# Tuning a minibinder against PTS lactose/cellobiose transporter subunit IIA

The target is PTS lactose/cellobiose transporter subunit IIA from Erysipelotrichales.

Target sequence: METYNDRKTEMIHASMQMISHCGEADKRIHEALKKANQDNFTGIEGLLKEAKEFLNQAHLAQSHIIQTSIEQEEEITLLLFHHAQDIYMTKNTELITAEHLVNLYKKICAVKEACLR

Starting binder sequence: SELKEEAEETAEIAEEEIEDLKDVIKDESDDSIDDIPDLGDLESADGVEELIDKVKELIDEAEDAGDEKKENALRVLASFLTFLYDAYLAMQ

Predicted starting complex, target first:
Amino acid sequence: METYNDRKTEMIHASMQMISHCGEADKRIHEALKKANQDNFTGIEGLLKEAKEFLNQAHLAQSHIIQTSIEQEEEITLLLFHHAQDIYMTKNTELITAEHLVNLYKKICAVKEACLR
Amino acid sequence: SELKEEAEETAEIAEEEIEDLKDVIKDESDDSIDDIPDLGDLESADGVEELIDKVKELIDEAEDAGDEKKENALRVLASFLTFLYDAYLAMQ
């Protein structure tokens, strides 16, 4: 059985991984939106896929901590972990929104092309 | 006032956790994170903002040195300090 301090340290590490993975996803999401705004759709699907993969890694880090808490039947309150969870949920919503925004940019681009003809 | 009292409570807990985070970062560093600044005055938004600025300077240095481990750790610290800063703003 891990000590309280060992478990808190594991939660800190997981929170660090979650925040870092979310940051990597954020870079890809913003790059995709920037490209779409410039009517450049090359590579956007790849960027959004990479962002999703980073968010999946953040999710795995979170799930490990939750599983450990259930198995040991001991709650440790760590605001850093809750902060990491909030970031993770926010970036998931941002990715979903970005996918819709990219599609909207594509529709706008198509309308502009039709109007120029 | 109810939102303000919750923010003060959160800030106090976050300060303790920032010390724990700093200790984890230092214990895991080989030698590359020894210069994490002293937390100084964490009882005010100005103090937290000053610390954030110092951490951002360290992030730039780590990035320029190619020290990804240090850079990532410092970015986590900056992220959490920003959470604390927002809590302090809510108390004003």

All structures and effects described here are computational predictions, not experimental measurements.

## Variant 1: I13T and E49Q

Predicted engagement of the target intensifies with I13T and E49Q. On binder helix 1, the smaller, more polar threonine rests against target L79, as isoleucine does. Position 49, on helix 2, has no lasting target contact as either residue, so the contacts leave the gain unexplained. Both mutations enter the template, the design on which subsequent variants are built.

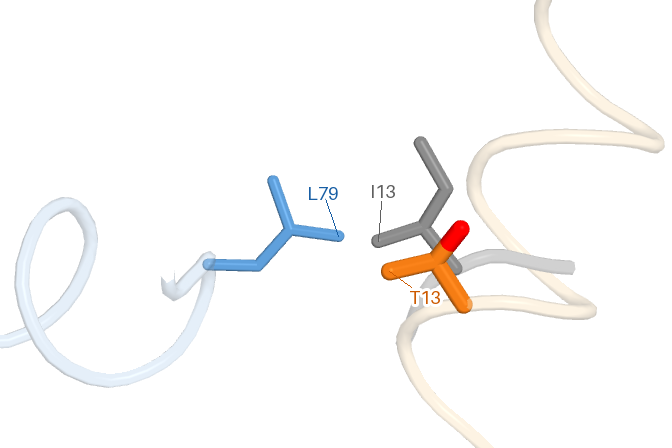
I13T beside target L79, with the old side chain in gray, the new one in orange and the target in blue. Throughout, dashed lines are the polar contacts of just the one model drawn; the text goes by what most predictions agree on, which may be fewer bonds.

## Variant 2: E28P and V76A

With E28P and V76A in place, the binder underperforms the template in the model. Proline removes a hydrogen bond to target H13 and may strain helix 1. On helix 3, alanine still meets target M16 and I19, but offers less nonpolar surface than valine. Binder F83 also leaves target L79, and a new hydrogen bond from binder N72 to target S20 does not compensate. The template stands.

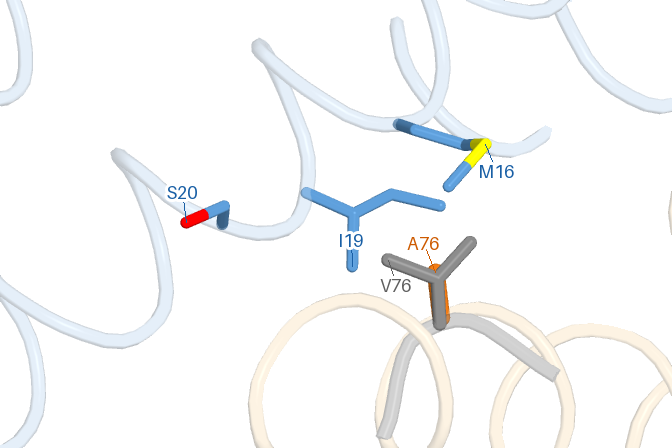
V76A with target M16, I19 and S20.

## Variant 3: A14L, E17I and S79H

If the binder takes on A14L, E17I and S79H, its engagement will likely be severely impaired. No reliable complex emerges. In the template, binder E17 lies against target L78 and L79 and hydrogen-bonds to the backbone of L79 and L80, which isoleucine's side chain cannot do. Histidine replaces a serine bonded to target H83, and leucine adds bulk where A14 grazes target L79. Any of these could contribute, and none is kept.

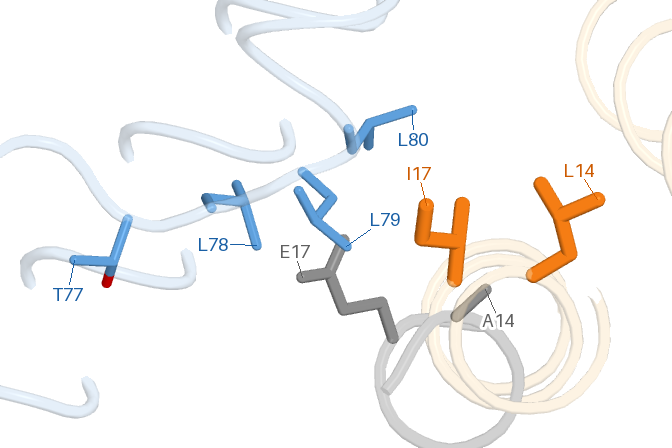
E17I and A14L with target T77, L78, L79 and L80.

## Variant 4: E17Q and E28D

The E17Q/E28D variant is predicted to lose affinity. Glutamine preserves the packing, but bonds to the target backbone at T77 and L79 instead of L79 and L80. Binder D28 still bonds to target H13, while binder F83 loses target L79. A carboxylate may suit this backbone better than an amide, though E17Q is not tested alone. The template stays.

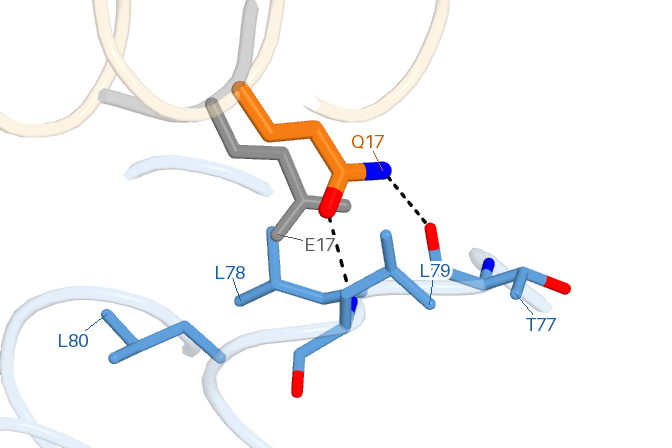
E17Q with target T77, L78, L79 and L80.

## Variant 5: E17K and F83A

Computed engagement wanes sharply with E17K and F83A, and the binder's placement becomes uncertain. Lysine reverses the charge at position 17 and cannot accept hydrogen bonds from the target backbone. Alanine removes the helix 3 ring that covers target L79 and H83. Either could be costly, and both are dropped.

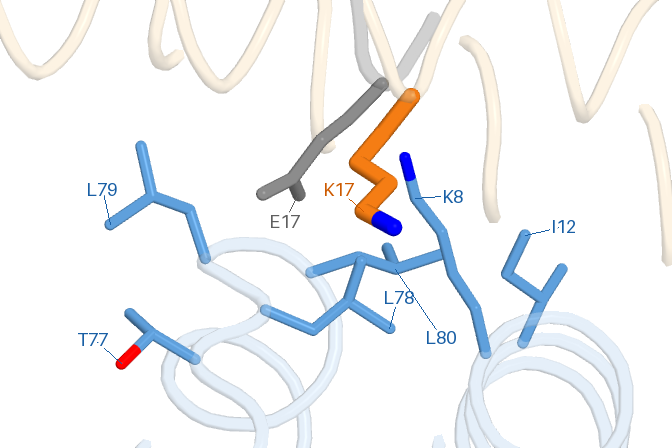
E17K, overlaid on the template's pose, with target K8, I12 and T77 through L80.

## Variant 6: D20L and S79T

Carrying D20L and S79T, the binder is predicted to underperform the template. Leucine trades a helix 1 salt bridge to target K8 for packing against K8 and I12. Threonine retains a hydroxyl, yet loses serine's hydrogen bonding to target H83 and only brushes I19, H83 and I87. Its extra methyl may hinder the approach. The template keeps its polar contacts.

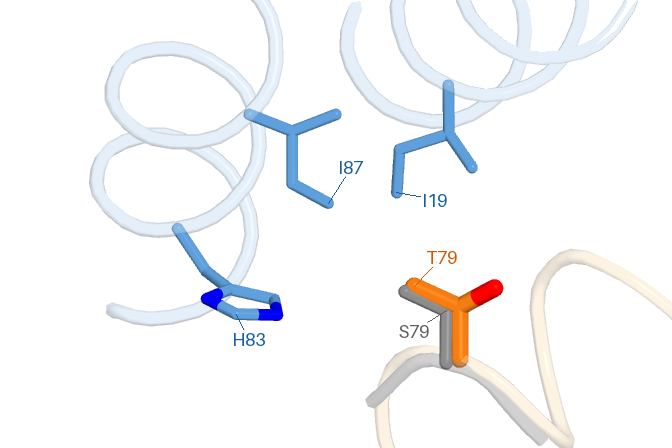
S79T with target I19, H83 and I87.

## Variant 7: E28L and F80H

Should the binder adopt E28L and F80H, engagement will likely be greatly impaired. The model finds no convincing arrangement. Leucine cannot reproduce the hydrogen bond to target H13, and histidine puts a smaller, polar ring where binder F80 nestles against target L79, L80 and H83. That leucine-rich patch probably prefers a nonpolar partner. Neither mutation is retained.

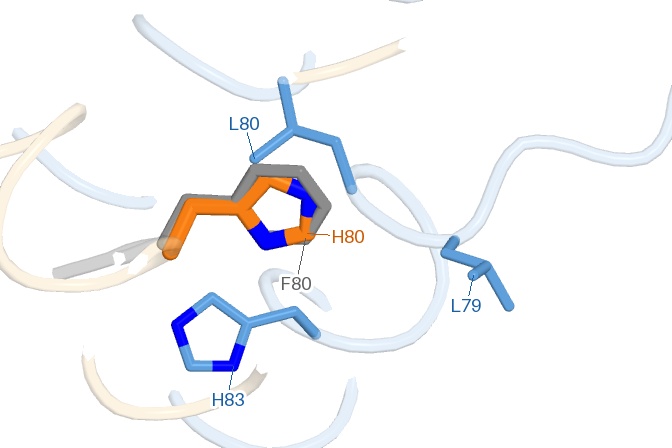
F80H with target L79, L80 and H83.

## Variant 8: L21Y and F80Y

The L21Y/F80Y variant is expected to lose much of its affinity. On helix 1, Y21 keeps leucine's contact with target M16 but loses target L80, while binder Y80 loses target H83. Binder F83 also parts from target L79. New polar links, binder E16 to target K8 and binder N72 to target S20, do not rescue it. The tyrosines may be too bulky or polar here, and are discarded.

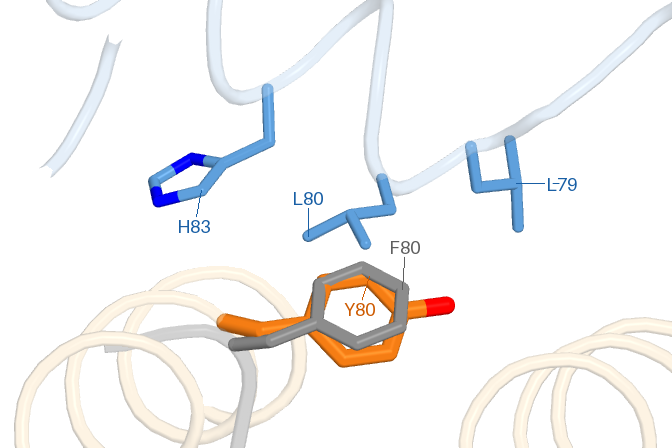
F80Y with target L79, L80 and H83.

## Variant 9: L21F and F83M

Modelled engagement wanes with L21F and F83M. Like tyrosine, phenylalanine at position 21 reaches target M16 but not L80, suggesting a problem of shape even without a hydroxyl. Flexible M83 retains target H83 but loses L79, and binder F80 slips off H83. Binder N72 again bonds to target S20, but the template remains ahead.

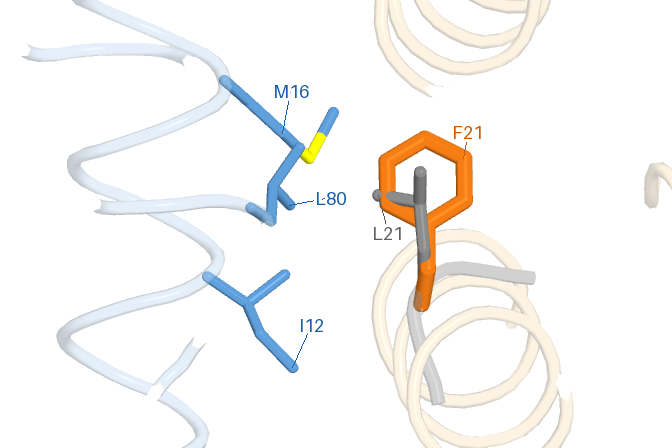
L21F with target I12, M16 and L80.

## Variant 10: E19H, D46A and A73H

With E19H, D46A and A73H in place, the binder roughly matches the template in the model. Positions 19 and 46, on helices 1 and 2, have no persistent target contact before or after. On helix 3, H73 only skims target M16, as alanine does. Binder L21 loses target L80 without an evident net cost. These peripheral changes seem tolerated, but the template is unchanged.

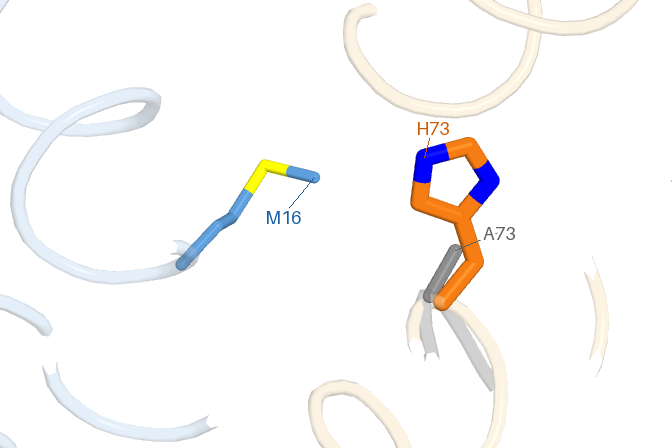
A73H beside target M16.

## Variant 11: E17D and N72I

If the binder acquires E17D and N72I, its engagement will likely be heavily impaired. Aspartate keeps the charge, the backbone hydrogen bonds and the contact with target L78, but no longer packs against L79, so glutamate's extra methylene may matter. Binder N72 lightly touches target S20 and E24, whereas isoleucine grazes only S20. Binder V24 gains target T9, but the variant is set aside.

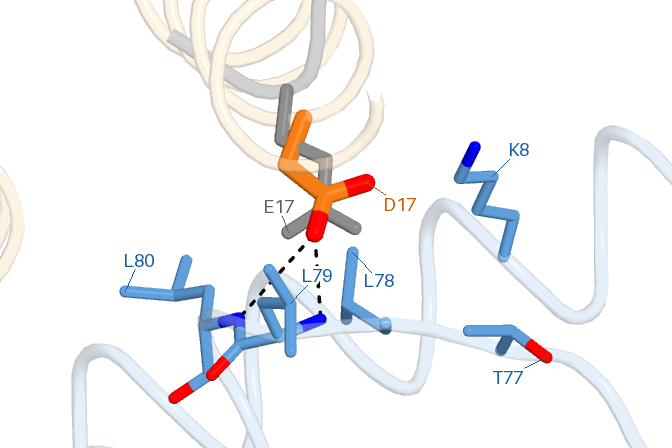
E17D with target K8 and T77 through L80.

## Variant 12: T13I, L21K and N72S

The T13I/L21K/N72S variant is predicted to lose substantial affinity, and has no dependable binding mode. T13I restores the starting residue beside target L79, and N72S alters a marginal contact. Lysine is the likeliest cause, since it brings a charge to the position that packs against nonpolar target M16 and L80. The template is retained.

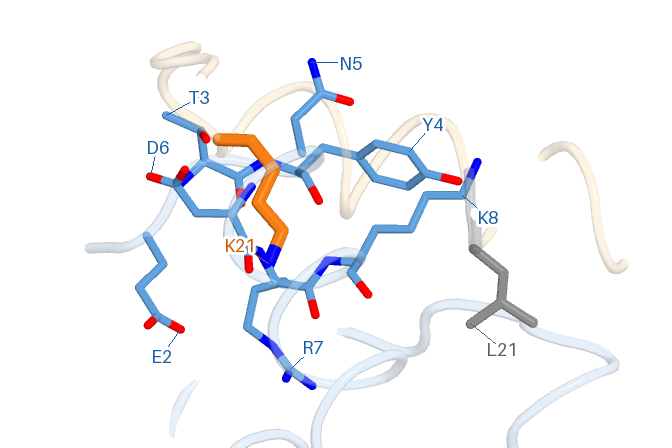
L21K, overlaid on the template's pose, with target residues E2 through K8.

## Variant 13: E17V, L21Y and F80L

Predicted engagement falls steeply with E17V, L21Y and F80L, leaving the complex poorly defined. Valine has no carboxylate for the target backbone, tyrosine enlarges the residue facing target M16 and L80, and leucine removes the ring against target L79, L80 and H83. All converge on one patch, and their effects cannot be separated. None goes forward.

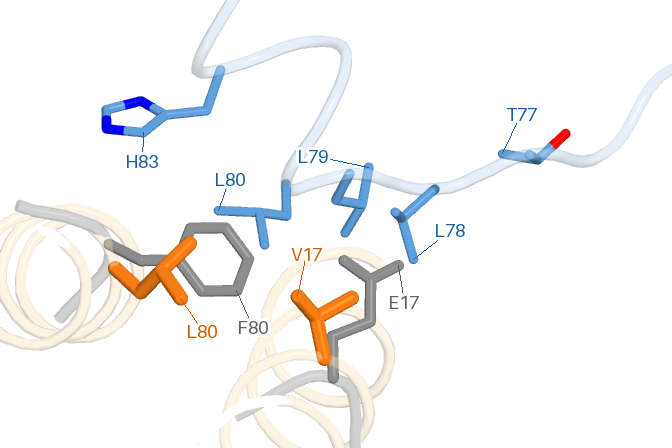
E17V and F80L, overlaid on the template's pose, with target T77 through L80 and H83.

## Variant 14: E17D and V24A

With E17D and V24A, the modelled binder falls far short of the template and cannot be placed reliably. Alanine trims the helix 1 side chain that meets target I12. E17D has now fared badly with different partners, strengthening the inference that length matters alongside charge. The template holds.

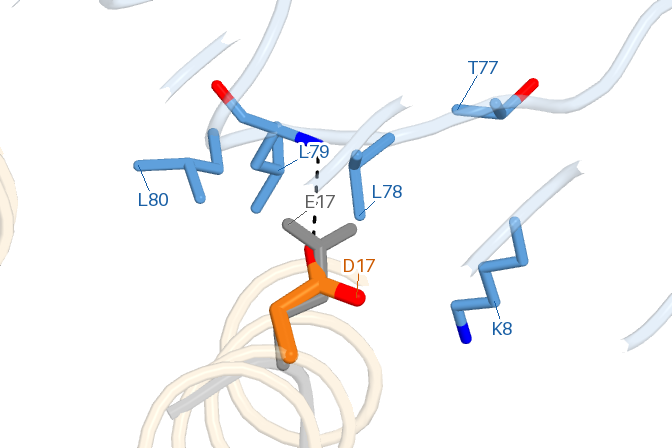
E17D with target K8, T77, L78, L79 and L80.

## Variant 15: E17F and V76G

If the binder takes on E17F and V76G, engagement will likely be badly impaired. Again, no credible complex forms. Phenylalanine offers nonpolar surface but cannot replace glutamate's bonds to the target backbone. Glycine removes the side chain resting on target M16 and I19 and may loosen helix 3. Both are left behind.

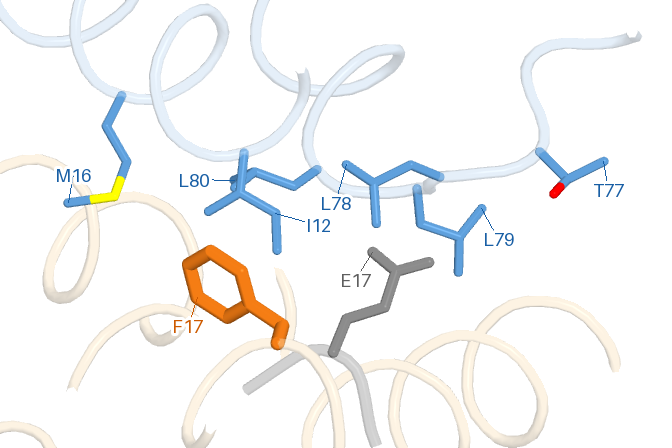
E17F with target I12, M16 and T77 through L80.

## Variant 16: E28D, N72K and A73H

The E28D/N72K/A73H variant is predicted to gain affinity. Aspartate preserves the hydrogen bond to target H13, and H73 now packs against target M16, which alanine only grazes. K72 stays in light contact with target S20 and E24, where its positive charge might complement the glutamate. A73H brought no gain in variant 10, so the benefit may depend on the combination. All three mutations join the template.

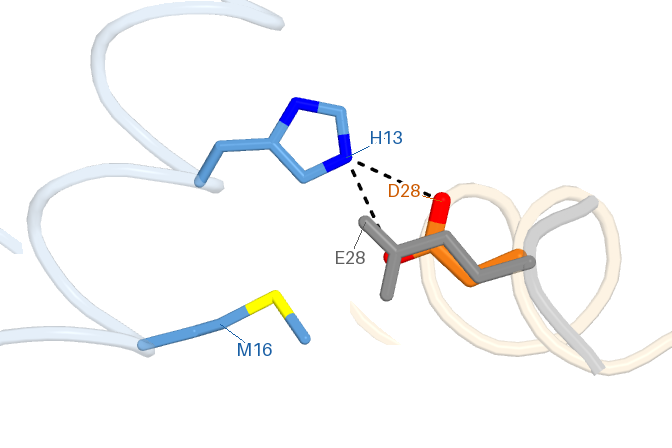
E28D with target H13 and M16.

## Variant 17: D31E and G40Q

Computed engagement wanes with D31E and G40Q. Both positions lie in a binder loop region, without stable target contacts before or after, yet binder F83 loses target L79. Replacing a loop glycine could disturb the fold, but the contacts offer no direct explanation. The new template stands.

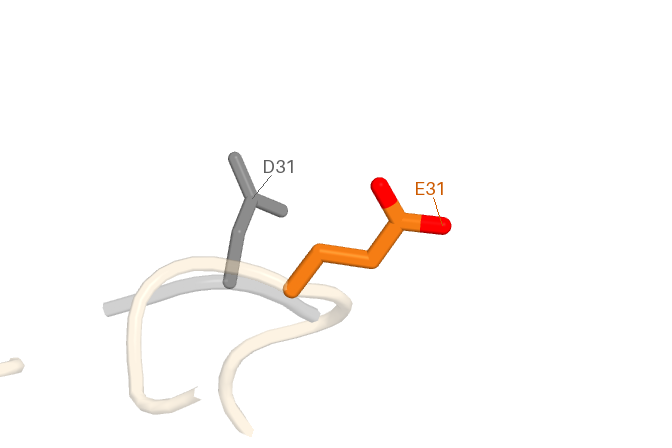
D31E, with no target residue near enough to be drawn.

## Variant 18: A14G, K72Q and S79Q

With A14G, K72Q and S79Q in place, the binder is predicted to underperform the template. Q72 gains packing and a hydrogen bond with target S20, while G14 grazes target L79 as alanine does. Q79 packs against target I19 and I87 but gives up hydrogen bonding to H83. That loss, shared with S79T, plausibly outweighs the gains, although glycine may also weaken helix 1. The mutations are not adopted.

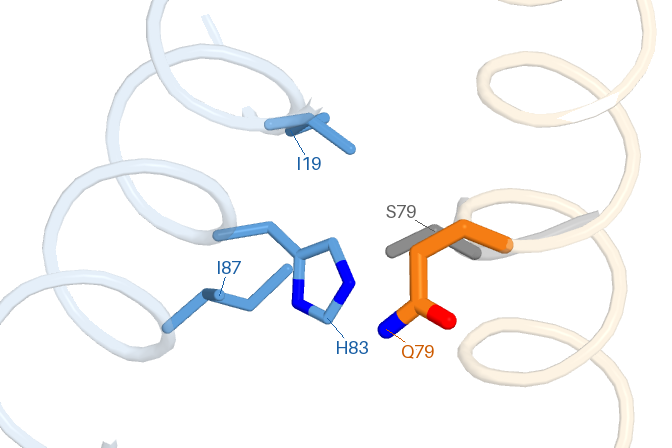
S79Q with target I19, H83 and I87.

## The final design

The best design overall is variant 16, carrying I13T, E28D, E49Q, N72K and A73H. It is predicted to bind far better than the starting design, with a confidently modelled interface.

Final sequence: SELKEEAEETAETAEEEIEDLKDVIKDDSDDSIDDIPDLGDLESADGVQELIDKVKELIDEAEDAGDEKKEKHLRVLASFLTFLYDAYLAMQ

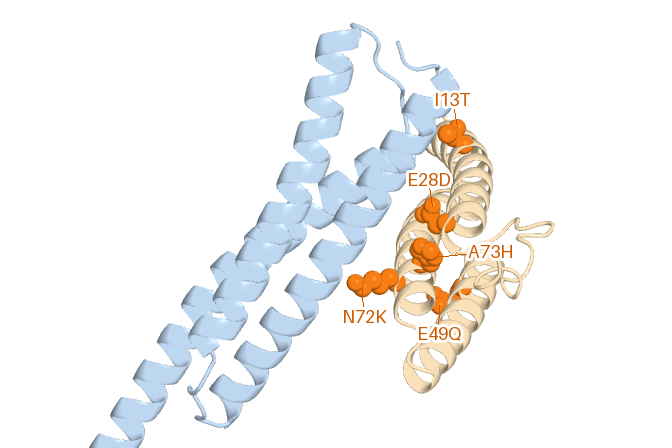
The final complex, with the target in pale blue, the binder in pale orange and side chains that differ from the start as orange spheres.

## What this target wants from a binder

The predictions favor an interface carried by binder helices 1 and 3, though mutations always come in groups, so individual preferences are inferred. The clearest is glutamate at binder position 17, which combines packing against target L78 and L79 with hydrogen bonds to the L79 and L80 backbone. Every variant replacing it scores a predicted loss, even with aspartate or glutamine.

Around it, the models favor closely fitted nonpolar side chains: binder L21 against target M16 and L80, binder V24 against target I12 and H13, binder V76 against target M16 and I19, and binder F80 and F83 over the target's L79 and H83 region.

Polar contacts complete the site. Binder D20 pairs with target K8, an acidic residue at binder position 28 bonds to target H13, and the small binder S79 bonds to target H83. At the margins, the best design places T13 against target L79, H73 against target M16 and K72 near target S20 and E24.

The predictions argue against aromatic or charged residues at binder position 21, polar rings at 80, larger residues at 79, and trimming 24, 76 or 83. New peripheral contacts, such as a hydrogen bond to target S20, do not appear to repay damage to the central ones.